# Tuning an antibody against an archaeal DUF1922 protein

The target is a DUF1922 domain-containing protein from Archaea. Its binding site spans strands, loops and a short helical stretch.

Target sequence: MKDRYVVAECPRCHTLLVADARYKSKTCPKCGSRIPIDSLKVIQTARDSREARMILSEAKARRGGVGPKMI

Starting antibody Fv: VH: EVQLQQSGPELVKPGASVKMSCKASGYTFTNYTMHWVKQKPGQGLEWIGYILPALDRTKYNEKFKGKATLTSDKSSSTAYMELSSLTSEDSAVYYCARSGRDYYWGQGTLVTVSA VL: DIVMTQSPATLSVTPGDRVSLSCRASQSISNQLHWYRQKSHESPRLLIKYANELESGIPSRFSGSGSGSDFTLSINSVEPEDVGVYYCQNDYMGIWTFGSGTKLEIK

The two are predicted to dock like this:
């Protein structure tokens, strides 16, 4: 079953966000840019919004220091 | 370092098909959309489409629907493009390109269609 | 659907000149406009993203301006290494469309 949510990074301002993969785009909550879902950097998918929020929180915690694996 | 290594040049006959590859390294392949771009000799750049492996999604320029097929192999971090029913109009260099925070382009694959 | 019109088609300049390259979109694309330079026998290289954001590793003599449908790439002091073809590209709605290019030559 295909997951419905993505935990992702905005390609413009690099903030972490959750987007509903059923929609075509997401407005970035930080920079306000309207970003196509397929242009996001997908960190991880999630089945529902609760799982997505948990994954987002964990990703933010890793980033809060020096990120473990940065390109 | 991020690298996109494309397969070597192809010399093919009209009516045939060709499948070329773009091997990604230095980043998590499935997280980023891979675009494909055509450039005929001495001419400009033309977008073919993209594939996003994390969501199993593709999108095509309407002009290339039925001509190009985009796939990927997540286990080998490789994107593929197949061009079908080749004509002389398909003779070009084909690039793969990754967008995101930084942009990376492969070196191009030259396809020559000749009788 | 979106047409990108670049002008001029060819620009012949002397090193040290300030130059401006124009790109016009057939409809508003907000700031979803990027600039590339392609040198002979090379892949395109991104110079400017989102109309005015300089890509990492690109010299500060390059700058971009504009929004909506009219965009400009400026080089404030052309160097011989800047020879090549410059393309504007929009990625509005996730679709890439390129302009026809401006060839920059040194006299």
């Amino acid at each position: 079953m295909k997951d419905r949510y993505v935990v992702a990074e905005c390609p413009r301002c690099h903030t972490l966000l959750v987007a509903d993969a059923r929609y075509k785009s997401k407005t970035c909550p930080k920079c306000g840019s309207r970003i196509p879902i397929d242009s996001l950097k997908v960190i991880q998918t999630a089945r529902d919004s609760r799982e997505a929020r948990m994954i987002l929180s964990e990703a933010k915690a890793r980033r809060g220091g020096v990120g473990p694996k940065m390109i | 370092e991020v690298q996109l290594q494309q397969s070597g040049p192809e010399l093919v006959k009209p009516g045939a098909s060709v499948k070329m590859s773009c091997k990604a390294s230095g980043y998590t392949f499935t997280n980023y959309t891979m675009h494909w771009v055509k450039q005929k000799p001495g001419q400009g750049l033309e977008w073919i489409g993209y594939i996003l492996p994390a969501l199993d999604r593709t999108k095509y320029n309407e002009k290339f629907k039925g001509k190009a097929t985009l796939t990927s192999d997540k286990s080998s971090s490789t994107a593929y493009m197949e061009l079908s029913s080749l004509t002389s109009e398909d003779s070009a260099v084909y690039y793969c390109a990754r967008s995101g925070r930084d942009y990376y382009w492969g070196q191009g694959t030259l396809v020559t269609v000749s009788a | 659907d979106i047409v990108m019109t670049q002008s001029p088609a060819t620009l012949s300049v002397t090193p040290g000149d300030r130059v401006s390259l124009s790109c016009r979109a057939s409809q508003s694309i907000s700031n979803q406009l990027h600039w590339y330079r392609q040198k002979s026998h090379e892949s395109p290289r991104l110079l400017i993203k989102y109309a005015n954001e300089l890509e990492s590793g690109i010299p500060s003599r390059f700058s971009g301006s504009g929004s909506g449908s009219d965009f400009t790439l400026s080089i404030n002091s052309v160097e011989p290494e800047d020879v090549g073809v410059y393309y504007c590209q929009n990625d509005y709605m996730g679709i890439w469309t390129f302009g026809s290019g401006t060839k920059l030559e040194i006299k």

Numbering runs sequentially along each chain, rather than following an antibody scheme. Binder residues are marked VH or VL. All structures, and every verdict on whether binding rises, falls or holds, are computed rather than measured.

Initially, VH T33, Y50, L52 and R57 surround target D38, while VH N31 and Y32 meet target V42 and K41. VH R101 engages target E9 and H14, and VL Y50 and E53 contact target R12. Each candidate is built from and compared with the baseline, the best design so far.

## 1. VH Y27F and L52F

Imagine a candidate differing from the baseline only by VH Y27F and L52F. How would its affinity compare?

Prediction: Much lower. VH Y27 has no steady target contact, whereas VH L52 rests against target D38. The candidate has no reliable modelled pose. Phenylalanine may crowd the aspartate, but neither mutation is isolated.

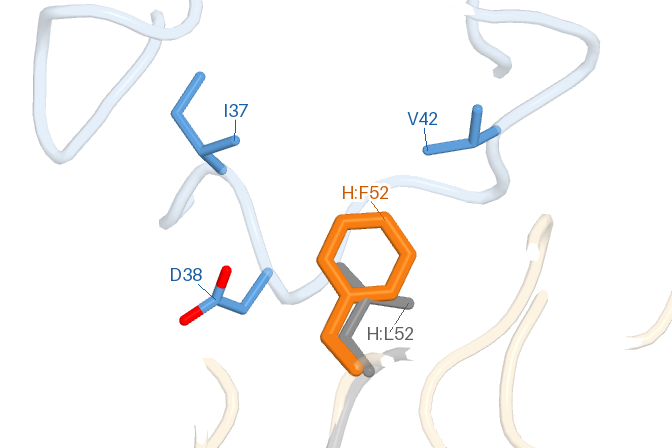
VH L52F is shown with target I37, D38 and V42, the old side chain gray, the new one orange and target residues blue. Only one of the repeated predictions is pictured each time, with dashes for its possible hydrogen bonds; the discussion ignores those that don't recur across predictions.

## 2. VH L52Y and R101P

What effect do VH L52Y and R101P have on binding?

Prediction: Binding suffers greatly, and the candidate cannot be placed with confidence. Tyrosine adds bulk beside target D38, while proline cannot reproduce the arginine's salt bridge to target E9 or hydrogen bond to H14. Either could be responsible.

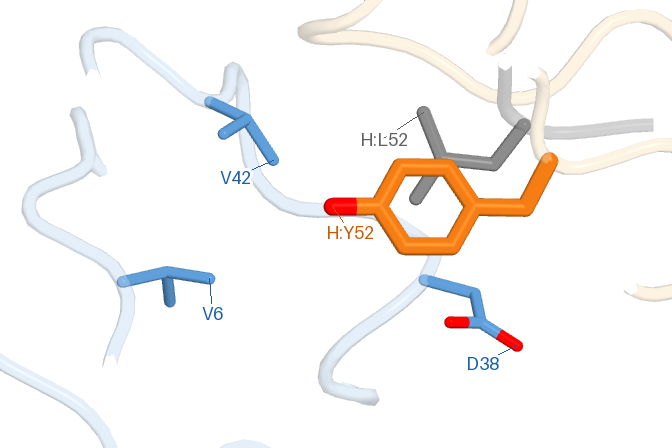
VH L52Y is overlaid on the baseline pose beside target V6, D38 and V42.

## 3. VH L55H

Is VH L55H favourable or unfavourable for binding?

Prediction: Unfavourable. This CDR-H2 leucine lies against target V6, and with histidine the pose becomes uncertain. A polar ring probably suits the hydrophobic valine less well.

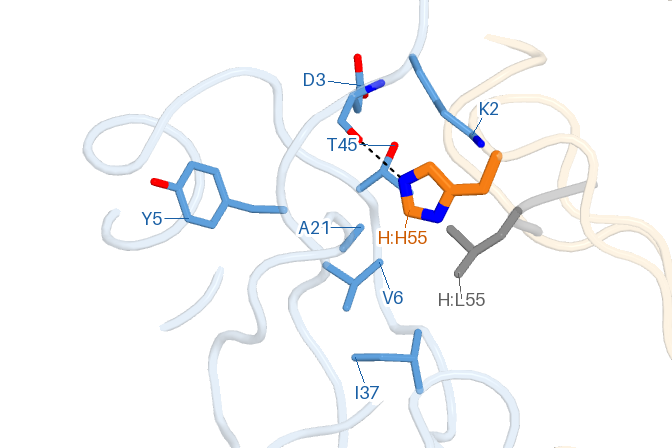
VH L55H appears with target residues including V6, A21 and I37.

## 4. VH L52D

Suppose only VH L52D is introduced. How would affinity compare?

Prediction: Far below the baseline's. Leucine contacts target D38, but no dependable pose emerges with aspartate. Lost nonpolar packing and repulsion between two carboxylates are plausible causes.

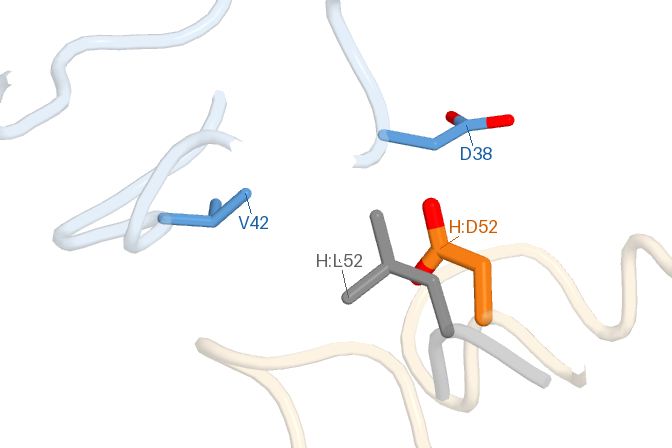
VH L52D is overlaid on the baseline pose beside target D38 and V42.

## 5. VH N31Y and L52Y

How do VH N31Y and L52Y affect binding?

Prediction: Binding weakens sharply. VH N31 touches target V42 and hydrogen-bonds to its backbone, while VH L52 meets target D38. Large rings might disturb either spot, but the candidate's placement is too uncertain to tell.

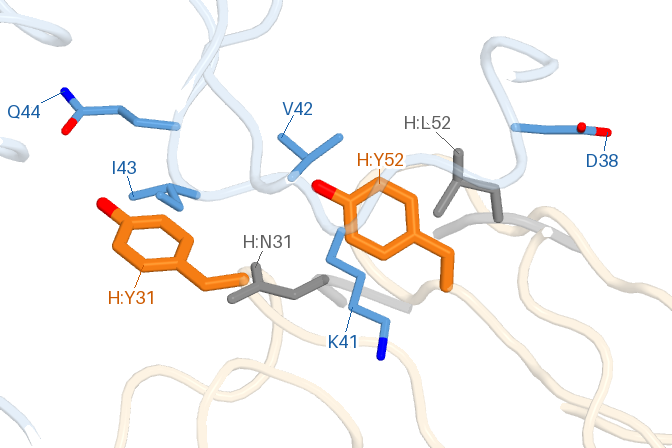
VH N31Y and L52Y appear with target residues including D38, K41 and V42.

## 6. VH L55Q

Does VH L55Q help or hinder binding?

Prediction: It hinders binding. Leucine's contact with target V6 gives way to an unresolved pose. Glutamine is flexible yet loses ground like histidine, suggesting that this position needs hydrophobic character. The starting design remains the baseline.

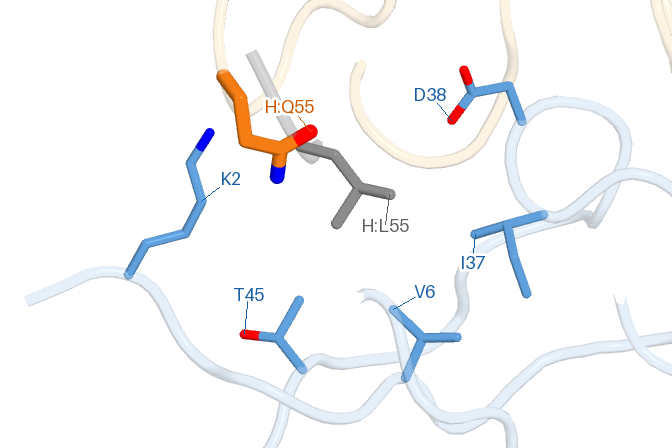
VH L55Q is overlaid on the baseline pose near target V6, I37 and D38.

## 7. VH T58I and VL N31T

Picture the baseline with VH T58I and VL N31T. Where would its affinity stand?

Prediction: Much higher. In CDR-L1, asparagine only grazes target R12, whereas threonine hydrogen-bonds to it. VH position 58 makes no steady target contact before or after, though nearby VH L55 gains packing against target V42.

The new hydrogen bond is a plausible contributor, but isoleucine could also help indirectly, so neither earns sole credit. Both mutations enter the baseline.

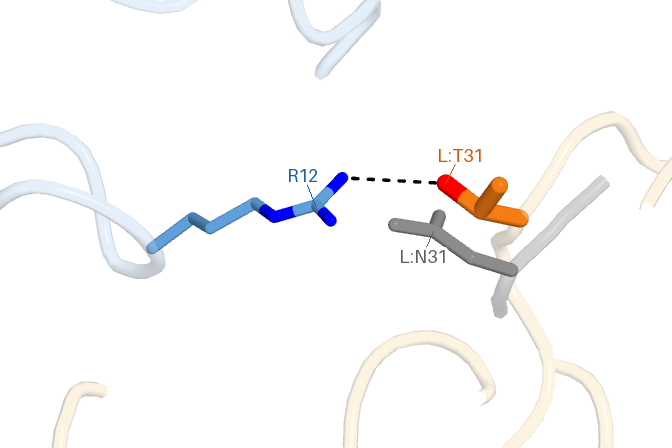
VL N31T is shown with target R12.

## 8. VH T33N and VL D91Y

What do VH T33N and VL D91Y do to binding?

Prediction: They impair it severely. In the baseline, VH T33 hydrogen-bonds to the backbone of target D38, and VL D91 brushes target P36. The candidate lacks a trustworthy pose. Altered hydrogen-bond geometry or added bulk could be the cause.

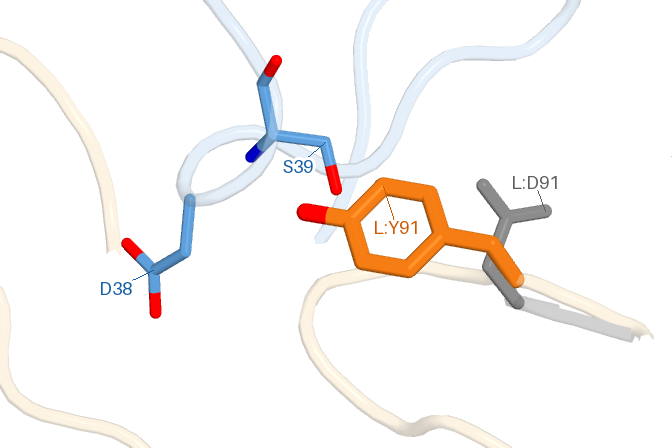
VL D91Y is overlaid on the baseline pose beside target D38 and S39.

## 9. VH Y32F and G100Y

Are VH Y32F and G100Y together favourable or unfavourable?

Prediction: Unfavourable. VH Y32 lies against target K41 and hydrogen-bonds to it, whereas phenylalanine, lacking the hydroxyl, meets target Q44. VH G100 scarcely reaches target P11, while tyrosine there contacts target I43. The antibody docks differently, so these contacts belong to another arrangement instead of adding to the existing one.

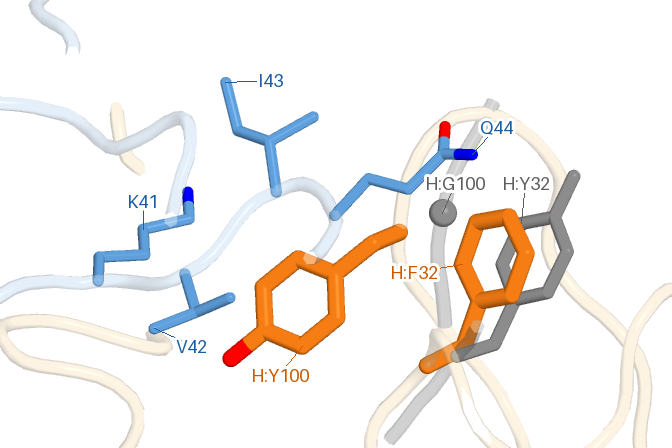
VH G100Y and Y32F appear with target K41 through Q44, the baseline overlaid on the candidate's pose.

## 10. VH L52V

If VH L52V is the only difference, how does affinity compare?

Prediction: It is higher. The baseline leucine touches target D38 and V42, and valine keeps only the D38 contact. VH N31 moves its packing from target V42 to K41, and VH L55 loses contact with target M1 and V42.

These contacts do not obviously explain the gain, though a smaller nonpolar side chain may fit more comfortably. The mutation is carried forward.

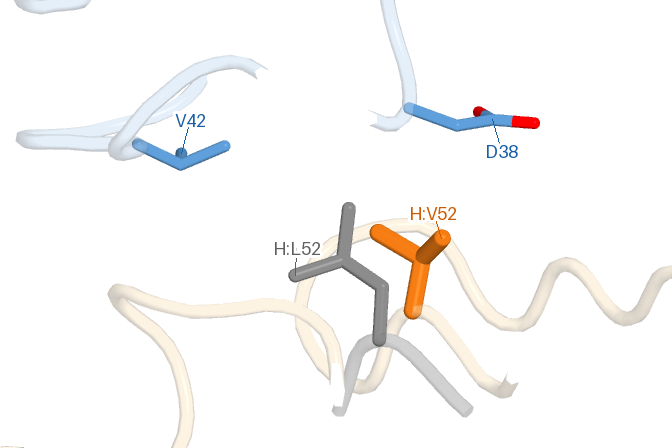
VH L52V is shown with target D38 and V42.

## 11. VH N31Y

What is the effect of VH N31Y alone?

Prediction: Binding suffers. Asparagine touches target K41 and hydrogen-bonds to the V42 backbone through both its side chain and main chain. In a different pose, tyrosine contacts target Q44, pairs backbones with T45 and hydrogen-bonds to R47 and E51. These new partners apparently fail to compensate for the original fit along the strand.

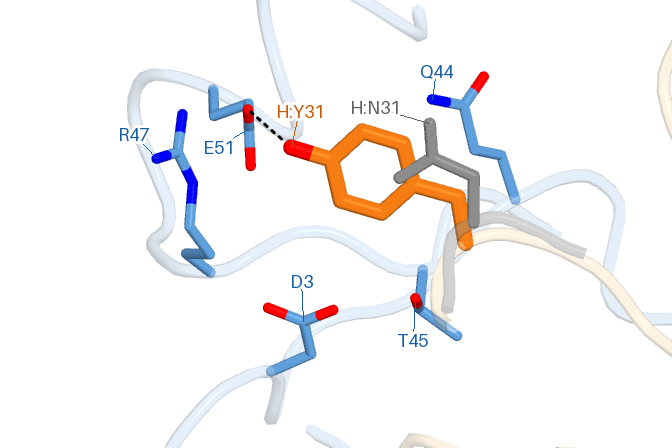
VH N31Y appears with target Q44, T45, R47 and E51, the baseline overlaid on the candidate's pose.

## 12. VH A54I

Does VH A54I work for or against binding?

Prediction: Strongly against. Alanine's methyl group sits on target V42, whereas isoleucine meets target D3 and T45 in a shifted pose. VH N31 also loses its packing with target K41 and its side-chain hydrogen bond to the V42 backbone. There is probably too little room for isoleucine in the baseline arrangement.

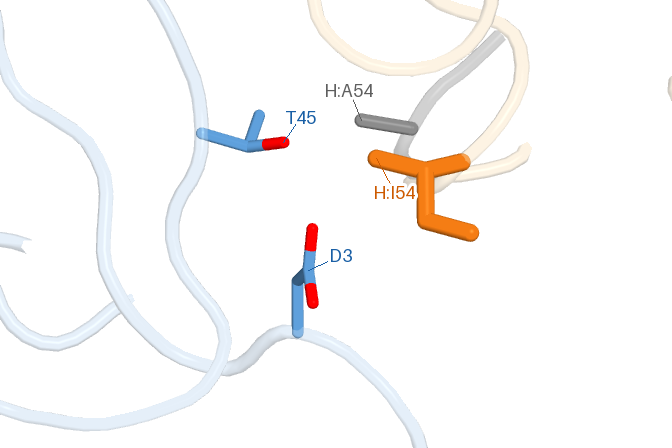
VH A54I appears with target D3 and T45, the baseline overlaid on the candidate's pose.

## 13. VH D56Q and R57Y

Imagine adding only VH D56Q and R57Y. How would affinity compare?

Prediction: Much lower, with no convincing pose. VH D56 hardly contacts target K2, but VH R57 forms a salt bridge with target D38 and hydrogen-bonds to the A21 backbone. Losing arginine's charge and reach seems the likelier cause, although it is not tested alone.

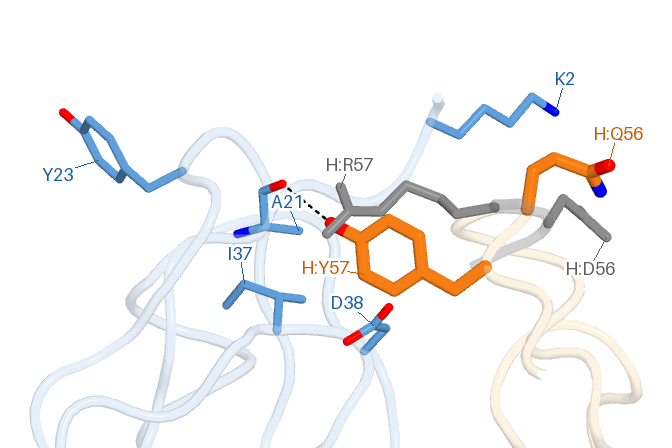
VH R57Y and D56Q appear with target residues including K2, A21 and D38.

## 14. VH Y50T

How does binding respond to VH Y50T?

Prediction: It deteriorates markedly. Tyrosine both presses against target D38 and hydrogen-bonds to it, while threonine only skims it. The pose shifts, VH L55 picks up target A21, and VH N31 loses a hydrogen bond to the target V42 backbone. Threonine retains a hydroxyl but seems too short to use it here.

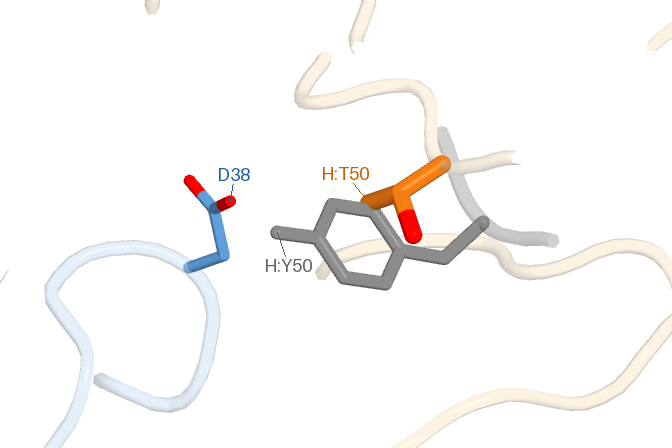
VH Y50T is shown with target D38.

## 15. VL M93D

Is VL M93D favourable or unfavourable for binding?

Prediction: Favourable. This CDR-L3 methionine makes only glancing contact with target P36, whereas aspartate forms a salt bridge with target R34. Neighbouring VL Y92 gains a backbone hydrogen bond to the same arginine. Charge pairing probably explains the improvement, and the mutation is kept.

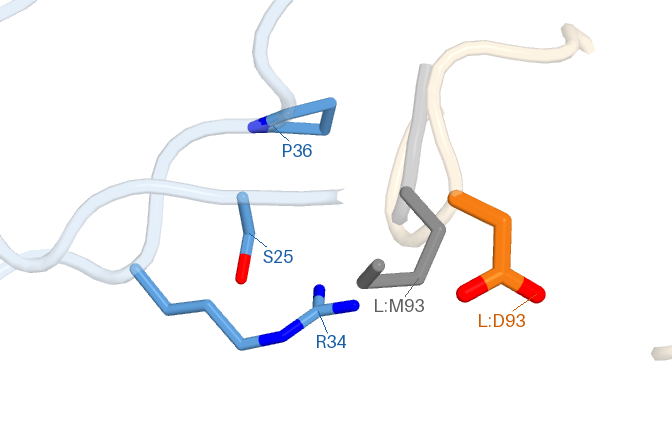
VL M93D is shown with target S25, R34 and P36.

## The resulting design

The best design combines VH L52V and T58I with VL N31T and M93D. It is predicted to bind far better than the start, with a confidently modelled interface.

Final sequence: VH: EVQLQQSGPELVKPGASVKMSCKASGYTFTNYTMHWVKQKPGQGLEWIGYIVPALDRIKYNEKFKGKATLTSDKSSSTAYMELSSLTSEDSAVYYCARSGRDYYWGQGTLVTVSA VL: DIVMTQSPATLSVTPGDRVSLSCRASQSISTQLHWYRQKSHESPRLLIKYANELESGIPSRFSGSGSGSDFTLSINSVEPEDVGVYYCQNDYDGIWTFGSGTKLEIK

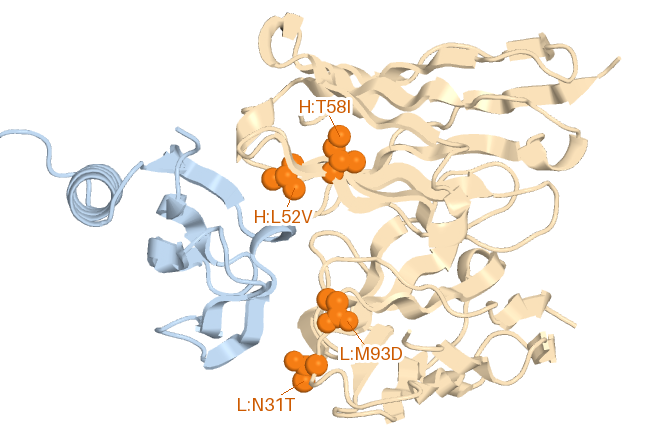
The final complex shows the target in pale blue, the binder in pale orange and the mutated side chains as orange spheres.

## What does this target want from a binder?

The predictions favour surrounding target D38 with a long hydrogen-bonding aromatic at VH Y50, a positive charge at VH R57, a small backbone-binding side chain at VH T33 and a compact nonpolar one at VH V52.

Along the target's strands, they favour a short amide at VH N31 and a small VH A54 beside target V42, with hydrophobic VH L55 against target V6. VH Y32 and R101 remain against target K41 and H14, though neither is tested alone.

The light chain does best offering polar and acidic partners to arginines: VL T31 and E53 for target R12, backed by the VL Y50 ring, and VL D93 for target R34.

The predictions discourage acid at VH 52, polar replacements at VH 55, bulk at VH 31 or 54, and shortening VH 50. Aromatics at VH 52 and removal of VH R57 also look risky, although that evidence comes only from paired mutations.